# Nanobody substitutions against a YbjN domain-containing protein

The target was a bacterial YbjN domain-containing protein.

Target sequence: MEHPPATPEQLDVAEALLVGWLEREQVDNPAVASVERDTTHDRRWYVRLRGEEREFFSALFTLGQRTLSFDSYYLPAPLENHGQFYAHLLRRNRTMYGGSFNIGPEDAIYITGQHPVHTLTEVDLDRMLGSLYAWVEQSFRTALRLGFGSHFTPPPAPDASA

Starting nanobody, numbered sequentially rather than by an antibody scheme: QVQLVESGGGLVQAGGSLRLSCAASGSNFSDYAFGWYRQAPGKQRELVAAIVNGDLLFYADSVKGRFTISRGNAKNTVYLQMNSLSVEDTAVYYCAASTKDREYSVMYESLVAYWGQGTQVTVSS

Predicted complex (target, then binder):
Amino acid sequence: MEHPPATPEQLDVAEALLVGWLEREQVDNPAVASVERDTTHDRRWYVRLRGEEREFFSALFTLGQRTLSFDSYYLPAPLENHGQFYAHLLRRNRTMYGGSFNIGPEDAIYITGQHPVHTLTEVDLDRMLGSLYAWVEQSFRTALRLGFGSHFTPPPAPDASA
Amino acid sequence: QVQLVESGGGLVQAGGSLRLSCAASGSNFSDYAFGWYRQAPGKQRELVAAIVNGDLLFYADSVKGRFTISRGNAKNTVYLQMNSLSVEDTAVYYCAASTKDREYSVMYESLVAYWGQGTQVTVSS
């Protein structure tokens, strides 16, 4: 069974849903630091997120004729422990709904996901963003330790007198 | 949209110290990761140090223990303190910054979004 690609009118409706939701998220969700339209692409938005384990990360939402997709840069290619690093991410993929860790341009790690445009609701948008946030925050410390641990030095403890 | 201007380079004797500064203007300084690269004559430009994701620090093995990267958020400036300098540290040093959606990209030369024009460091024996 195939659904036809969205008509321009259907894409306008989906875009209105997405833009309205993004506007509310920017105001109401403390994890959302900013939302920006990508003026170099037809229907694409950057959502910058603020986390505890990873201070900032972004998701690029693209509204296509068949899917709304997100694409989020995660980490560059690891410097060490490649087998353990990739296994950590693959094991997490097993329990992820609607997205996955994957290797993309420059062998960097991304998280990407999709949802069909014709069934898109605000509940799906909440799930997409909330899931991405959780996946990054739950995996990031371990991924850094595995792939980069011998090359990163934690910052010094804050000065107690300050 | 950030502009980067390095300063603090010059001639220094081996064993000495030097502090480089990279003044950043044009955008929210706290929203960027920064790095220092260097290029010695006839060599490829290489990452020396980076400060990413809140203050996580990276150092190349060749400078670890001798160089310190830091940021002064009040002055919109990134620093590289270089101690125990040797002739092998002679290079043009470049400040680099990542885009706000790819903070860790600063660690890879081909992915750096913003570069300074460089400052020469020359270590004499």

All structures and effects on binding described here came from computational prediction, not from experiments.

## Trial 1: D31E, R102Y and L111I

In the starting binder, the first baseline, D31 in CDR1 formed a salt bridge with target R48. In CDR3, R102 lay against target Y73 and L111 against target E106. Following D31E, R102Y and L111I, the complex was predicted to be less stable, and none was kept. The variant could not be placed reliably on the target, and the loss could not be assigned to any one substitution.

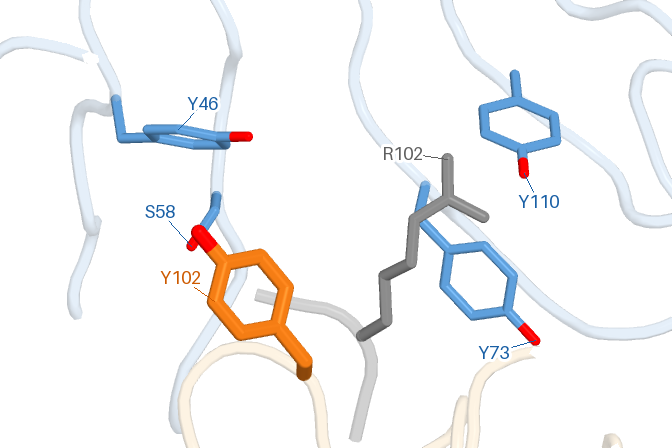
R102Y, with the old side chain in gray, the new one in orange, and target Y46, S58, Y73 and Y110 in blue. Each close-up shows one of several predicted models, with close polar atoms joined by dashes; the description keeps to bonds found in a majority of the models.

## Trial 2: Y59H

Binder Y59 in CDR2 only grazed target H151 and T153. Compared with the baseline, Y59H produced about equivalent predicted binding and was not retained. The histidine brushed H151 alone, suggesting that this side chain was too peripheral to matter much.

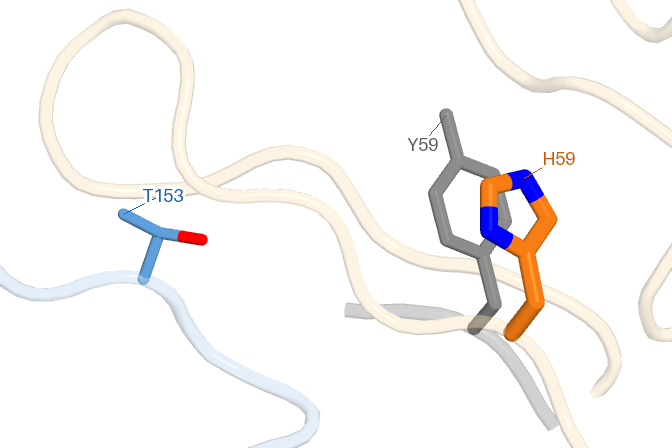
Y59H, shown with target T153.

## Trial 3: D101T

Binder D101 in CDR3 rested against target S58. The D101T variant was predicted to be a far weaker binder than the baseline and was dropped. No dependable model of the complex emerged. Threonine removed a negative charge and added a branch next to the backbone, either of which may have been costly.

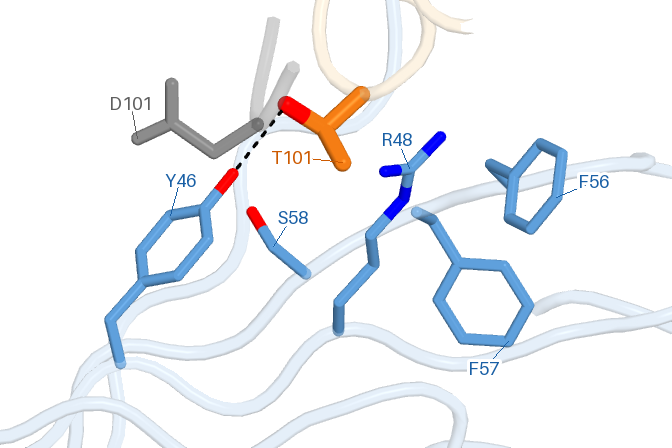
D101T, shown with target Y46, R48, F56, F57 and S58.

## Trial 4: E103Y

Binder E103 in CDR3 made only glancing contact with target F56. Introduced into this binder, E103Y was a predicted setback for binding, so the glutamate stayed. The variant's placement was uncertain, and the faint original contact did not explain why exchanging an acid for an aromatic ring mattered.

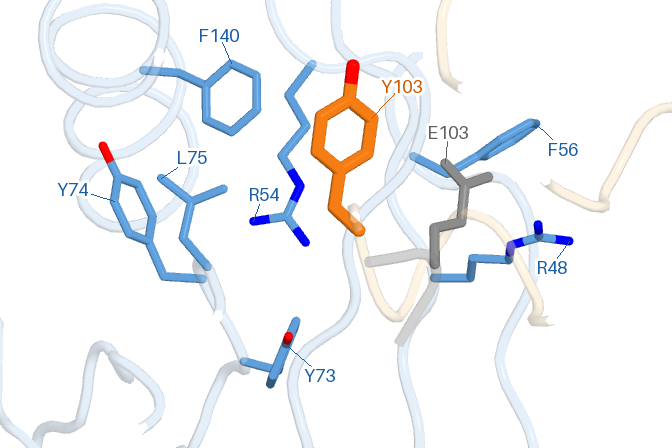
E103Y, shown with target residues including R48, R54, F56 and Y73.

## Trial 5: N53F

Binder N53 in CDR2 sat against target R54 and E55 and hydrogen bonded to the E55 backbone. N53F was likely a setback, according to the prediction, and was discarded. No bound arrangement was modelled with confidence. A bulky ring unable to form that hydrogen bond was plausibly a poor match for this charged target loop.

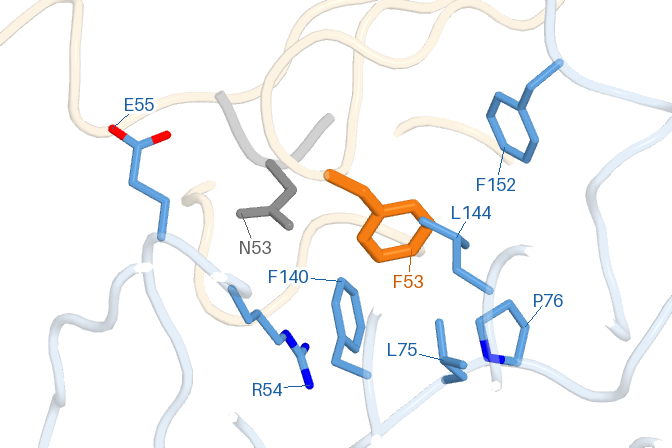
N53F, shown with target residues including R54, E55 and F152.

## Trial 6: S30D, N53Q and Y108F

Binder S30 in CDR1 had no consistent target contact, while N53 met target R54 and E55. Binder Y108 in CDR3 lay on target P76 and hydrogen bonded to the backbone of target A77. Following S30D, N53Q and Y108F, the modelled complex was about equally stable, and the baseline stood.

D30 found no partner, and Q53 bonded to the backbone of target E53 instead of E55. F108, lacking a hydroxyl, lost the A77 bond but touched target P76, L79 and F148. Binder D31 lost its salt bridge to target R48, and binder E103 came near the like-charged target E55. Gains and losses may have cancelled, so no single substitution was shown to be neutral.

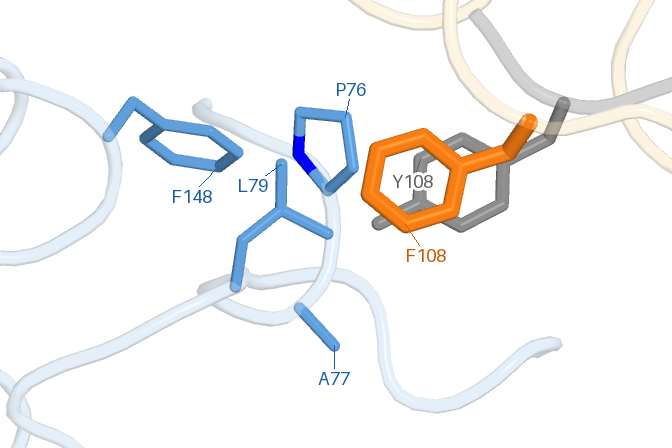
Y108F, shown with target P76, A77, L79 and F148.

## Trial 7: D101E

This substitution lengthened the binder's acidic side chain beside target S58 by one methylene. Compared with the baseline, D101E produced tighter predicted binding and was carried forward.

E101 formed a salt bridge with target R48, packed against target R48 and F57, and made a backbone hydrogen bond with target R54. Binder Y108 also gained contact with target F148. The extra length probably brought the carboxylate within reach of the arginine. A preference for negative charge here would also fit the large predicted loss with threonine.

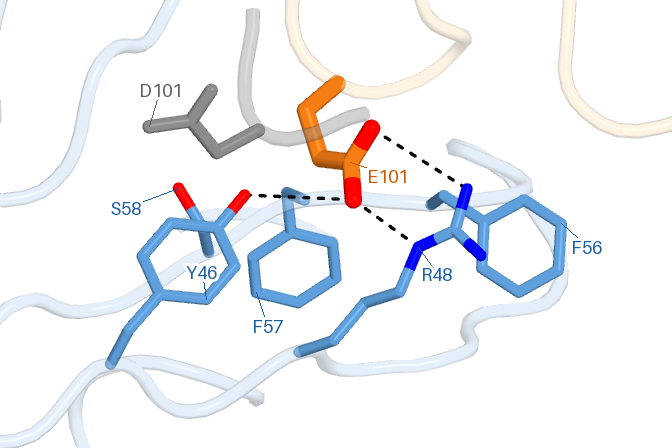
D101E, shown with target Y46, R48, F56, F57 and S58.

## Trial 8: L57T, E101D and M107L

Binder L57 in CDR2 shared a backbone-to-backbone hydrogen bond with target T153. In CDR3, E101 paired with target R48, and M107 leaned on target F152. The variant carrying L57T, E101D and M107L was computed to be a weaker binder than the baseline and was set aside.

T57 kept the backbone bond, and L107 touched target F148 instead of F152. D101 hydrogen bonded to target Y46 and S58 but lacked the R48 salt bridge, while binder E103 gained one with target R54. Reversing D101E was a likely contributor, although the other substitutions could also have played a part.

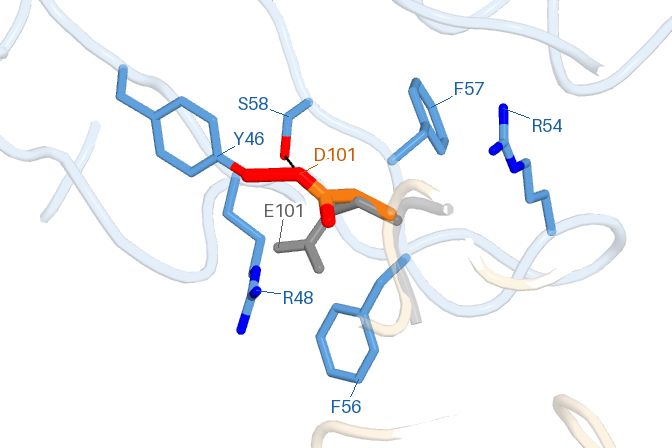
E101D, shown with target Y46, R48, R54, F56, F57 and S58.

## Trial 9: Y108V

Binder Y108 now covered target P76, L79 and F148 and still bonded to the backbone of target A77. Introducing Y108V was a setback for predicted binding, so the tyrosine remained.

Of those partners, valine reached only P76, and binder K100 lost contact with target E55. New hydrogen bonds from binder Y59 and K64 to the target backbone at H151 and S150 apparently did not compensate. Valine was probably too short to span this patch.

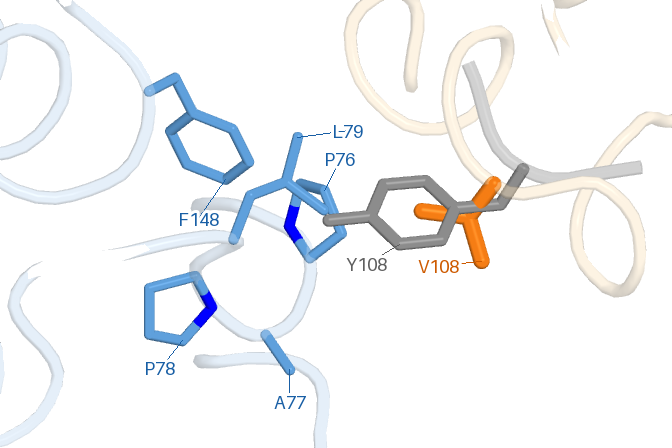
Y108V, shown with target P76, A77, P78, L79 and F148.

## Trial 10: F58H

Binder F58 in CDR2 lay against target H151 and F152. The prediction marked F58H as a likely improvement, and it joined D101E in the baseline.

Histidine kept both contacts and added a hydrogen bond to the H151 backbone. Binder D55 gained contact with target P155, while binder K100, Y104 and Y108 lost touch with target E55, F140 and F148, respectively. A flat ring with polar nitrogens may have suited a site offering both aromatic side chains and accessible backbone.

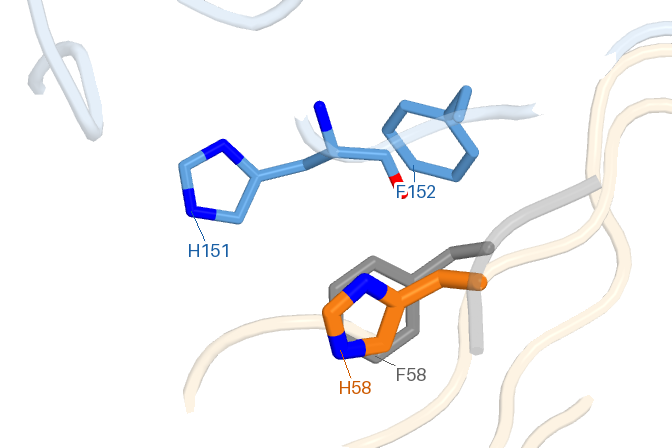
F58H, shown with target H151 and F152.

## Trial 11: L57T

Binder L57, still bonded through its backbone to target T153, was this time changed alone. Following L57T, the complex was predicted to be about as stable as before, and the baseline kept leucine. The bond persisted, and binder K100 regained contact with target E55. Because the bond used only main-chain atoms, the choice between these side chains probably mattered little.

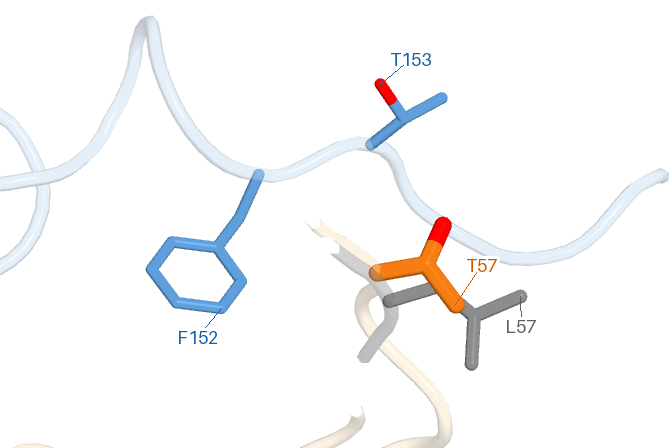
L57T, shown with target F152 and T153.

## Trial 12: S105Y

Binder S105 in CDR3 hydrogen bonded to target Y73. Relative to the baseline, S105Y produced looser computed binding and was not kept.

The new ring lay against target Y73 and P76, and binder Y108 regained target F148. However, the serine's hydrogen bond disappeared, as did the salt bridge between binder D31 and target R48. The added bulk may have shifted the binder enough to cost those polar interactions.

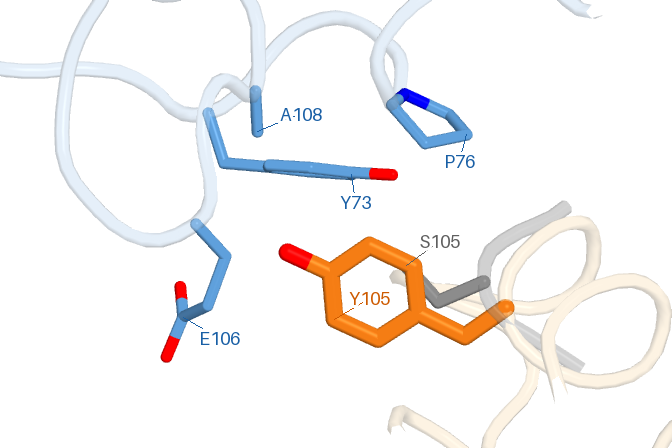
S105Y, shown with target Y73, P76, E106 and A108.

## Trial 13: N53S

In the current baseline, binder N53 no longer held a persistent contact with the target. The N53S variant was predicted to be a stronger binder and became the baseline.

Serine hydrogen bonded to target E55, and binder K100 again settled against that residue. A small hydrogen bond donor seemed to fit this loop, consistent with the predicted loss for phenylalanine and the lack of gain in the variant containing glutamine.

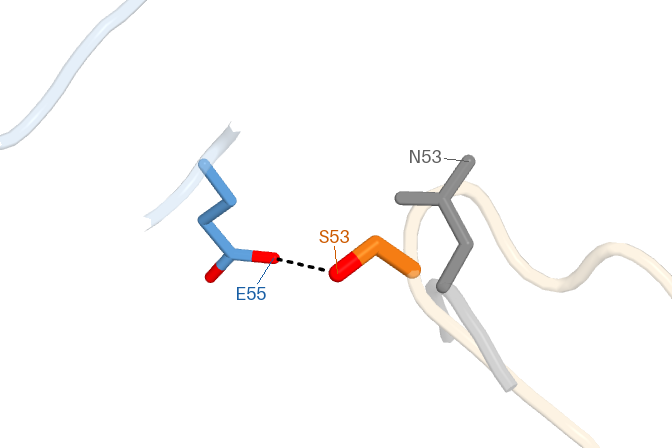
N53S, shown with target E55.

## Trial 14: Y108W

Binder Y108 rested on target P76 and L79 and bonded to the backbone of target A77. Introduced into this binder, Y108W was a large predicted setback and was rejected.

Tryptophan preserved those interactions and added packing against A77, while binder K100 lost its contact with target E55. These small changes did not explain so large a drop.

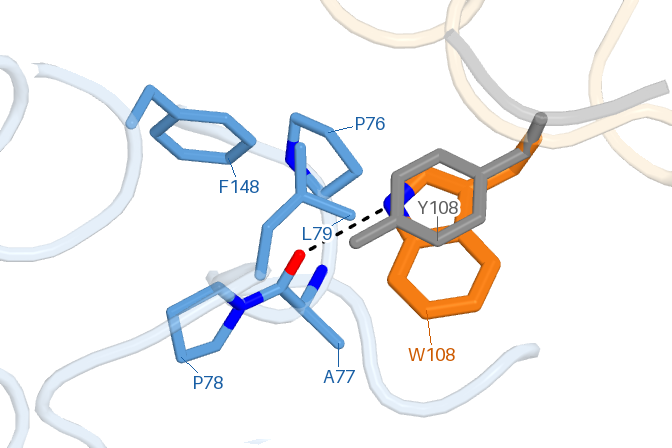
Y108W, shown with target P76, A77, P78, L79 and F148.

## Trial 15: L57T, S98N and V106L

Binder L57 held its backbone bond with target T153, whereas S98 and V106 in CDR3 had no lasting target contacts. Together, L57T, S98N and V106L were likely an improvement in modelled binding, and all three were kept.

T57 maintained the bond, and neither N98 nor L106 engaged the target steadily. Binder Y108 gained packing against target A77 and a hydrogen bond to the backbone of target P78. Since L57T alone had changed little in an earlier baseline, an indirect adjustment of CDR3 was plausible, but no single substitution could be credited.

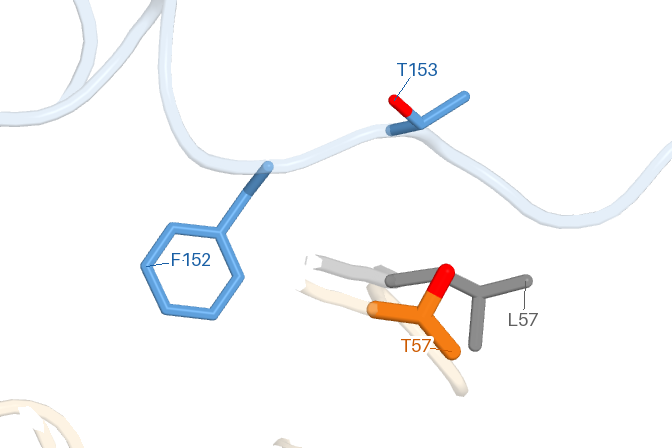
L57T, shown with target F152 and T153.

## The resulting design

The best design overall came from trial 15 and carried N53S, L57T, F58H, S98N, D101E and V106L. It was predicted to bind far better than the start, with a confidently modelled interface.

Final sequence: QVQLVESGGGLVQAGGSLRLSCAASGSNFSDYAFGWYRQAPGKQRELVAAIVSGDLTHYADSVKGRFTISRGNAKNTVYLQMNSLSVEDTAVYYCAANTKEREYSLMYESLVAYWGQGTQVTVSS

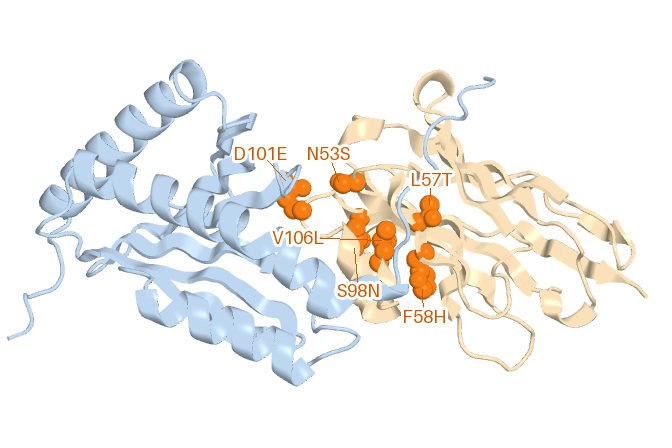
The whole final complex, with the target in pale blue, the binder in pale orange, and side chains that differ from the start as orange spheres.

## What the predictions favored

At the target's charged patch, the predictions favored complementary charges with sufficient reach. Binder D31 and E101 both paired with target R48, and glutamate outperformed aspartate at 101. Target E55 was met by binder K100 and the small, polar S53.

The target's hydrophobic surface was covered by large CDR3 side chains. Binder Y104 contacted target L75, P76, L144, F148 and F152, and binder M107 contacted target L79, H151 and F152, though neither was varied alone. Tyrosine at binder 108 combined packing with backbone hydrogen bonds along target P76 to L79. Nearby, binder R102 and the small hydroxyl side chain of S105 engaged target Y73.

Along target H151 to P155, the predictions favored a hydrogen-bonding ring, histidine, at binder 58. Binder L56 supplied hydrophobic packing, and position 57 paired through its backbone as either leucine or threonine.

The predictions argued against threonine at binder 101, bulky aromatics at 53, 103 and 105, and either valine or tryptophan at 108.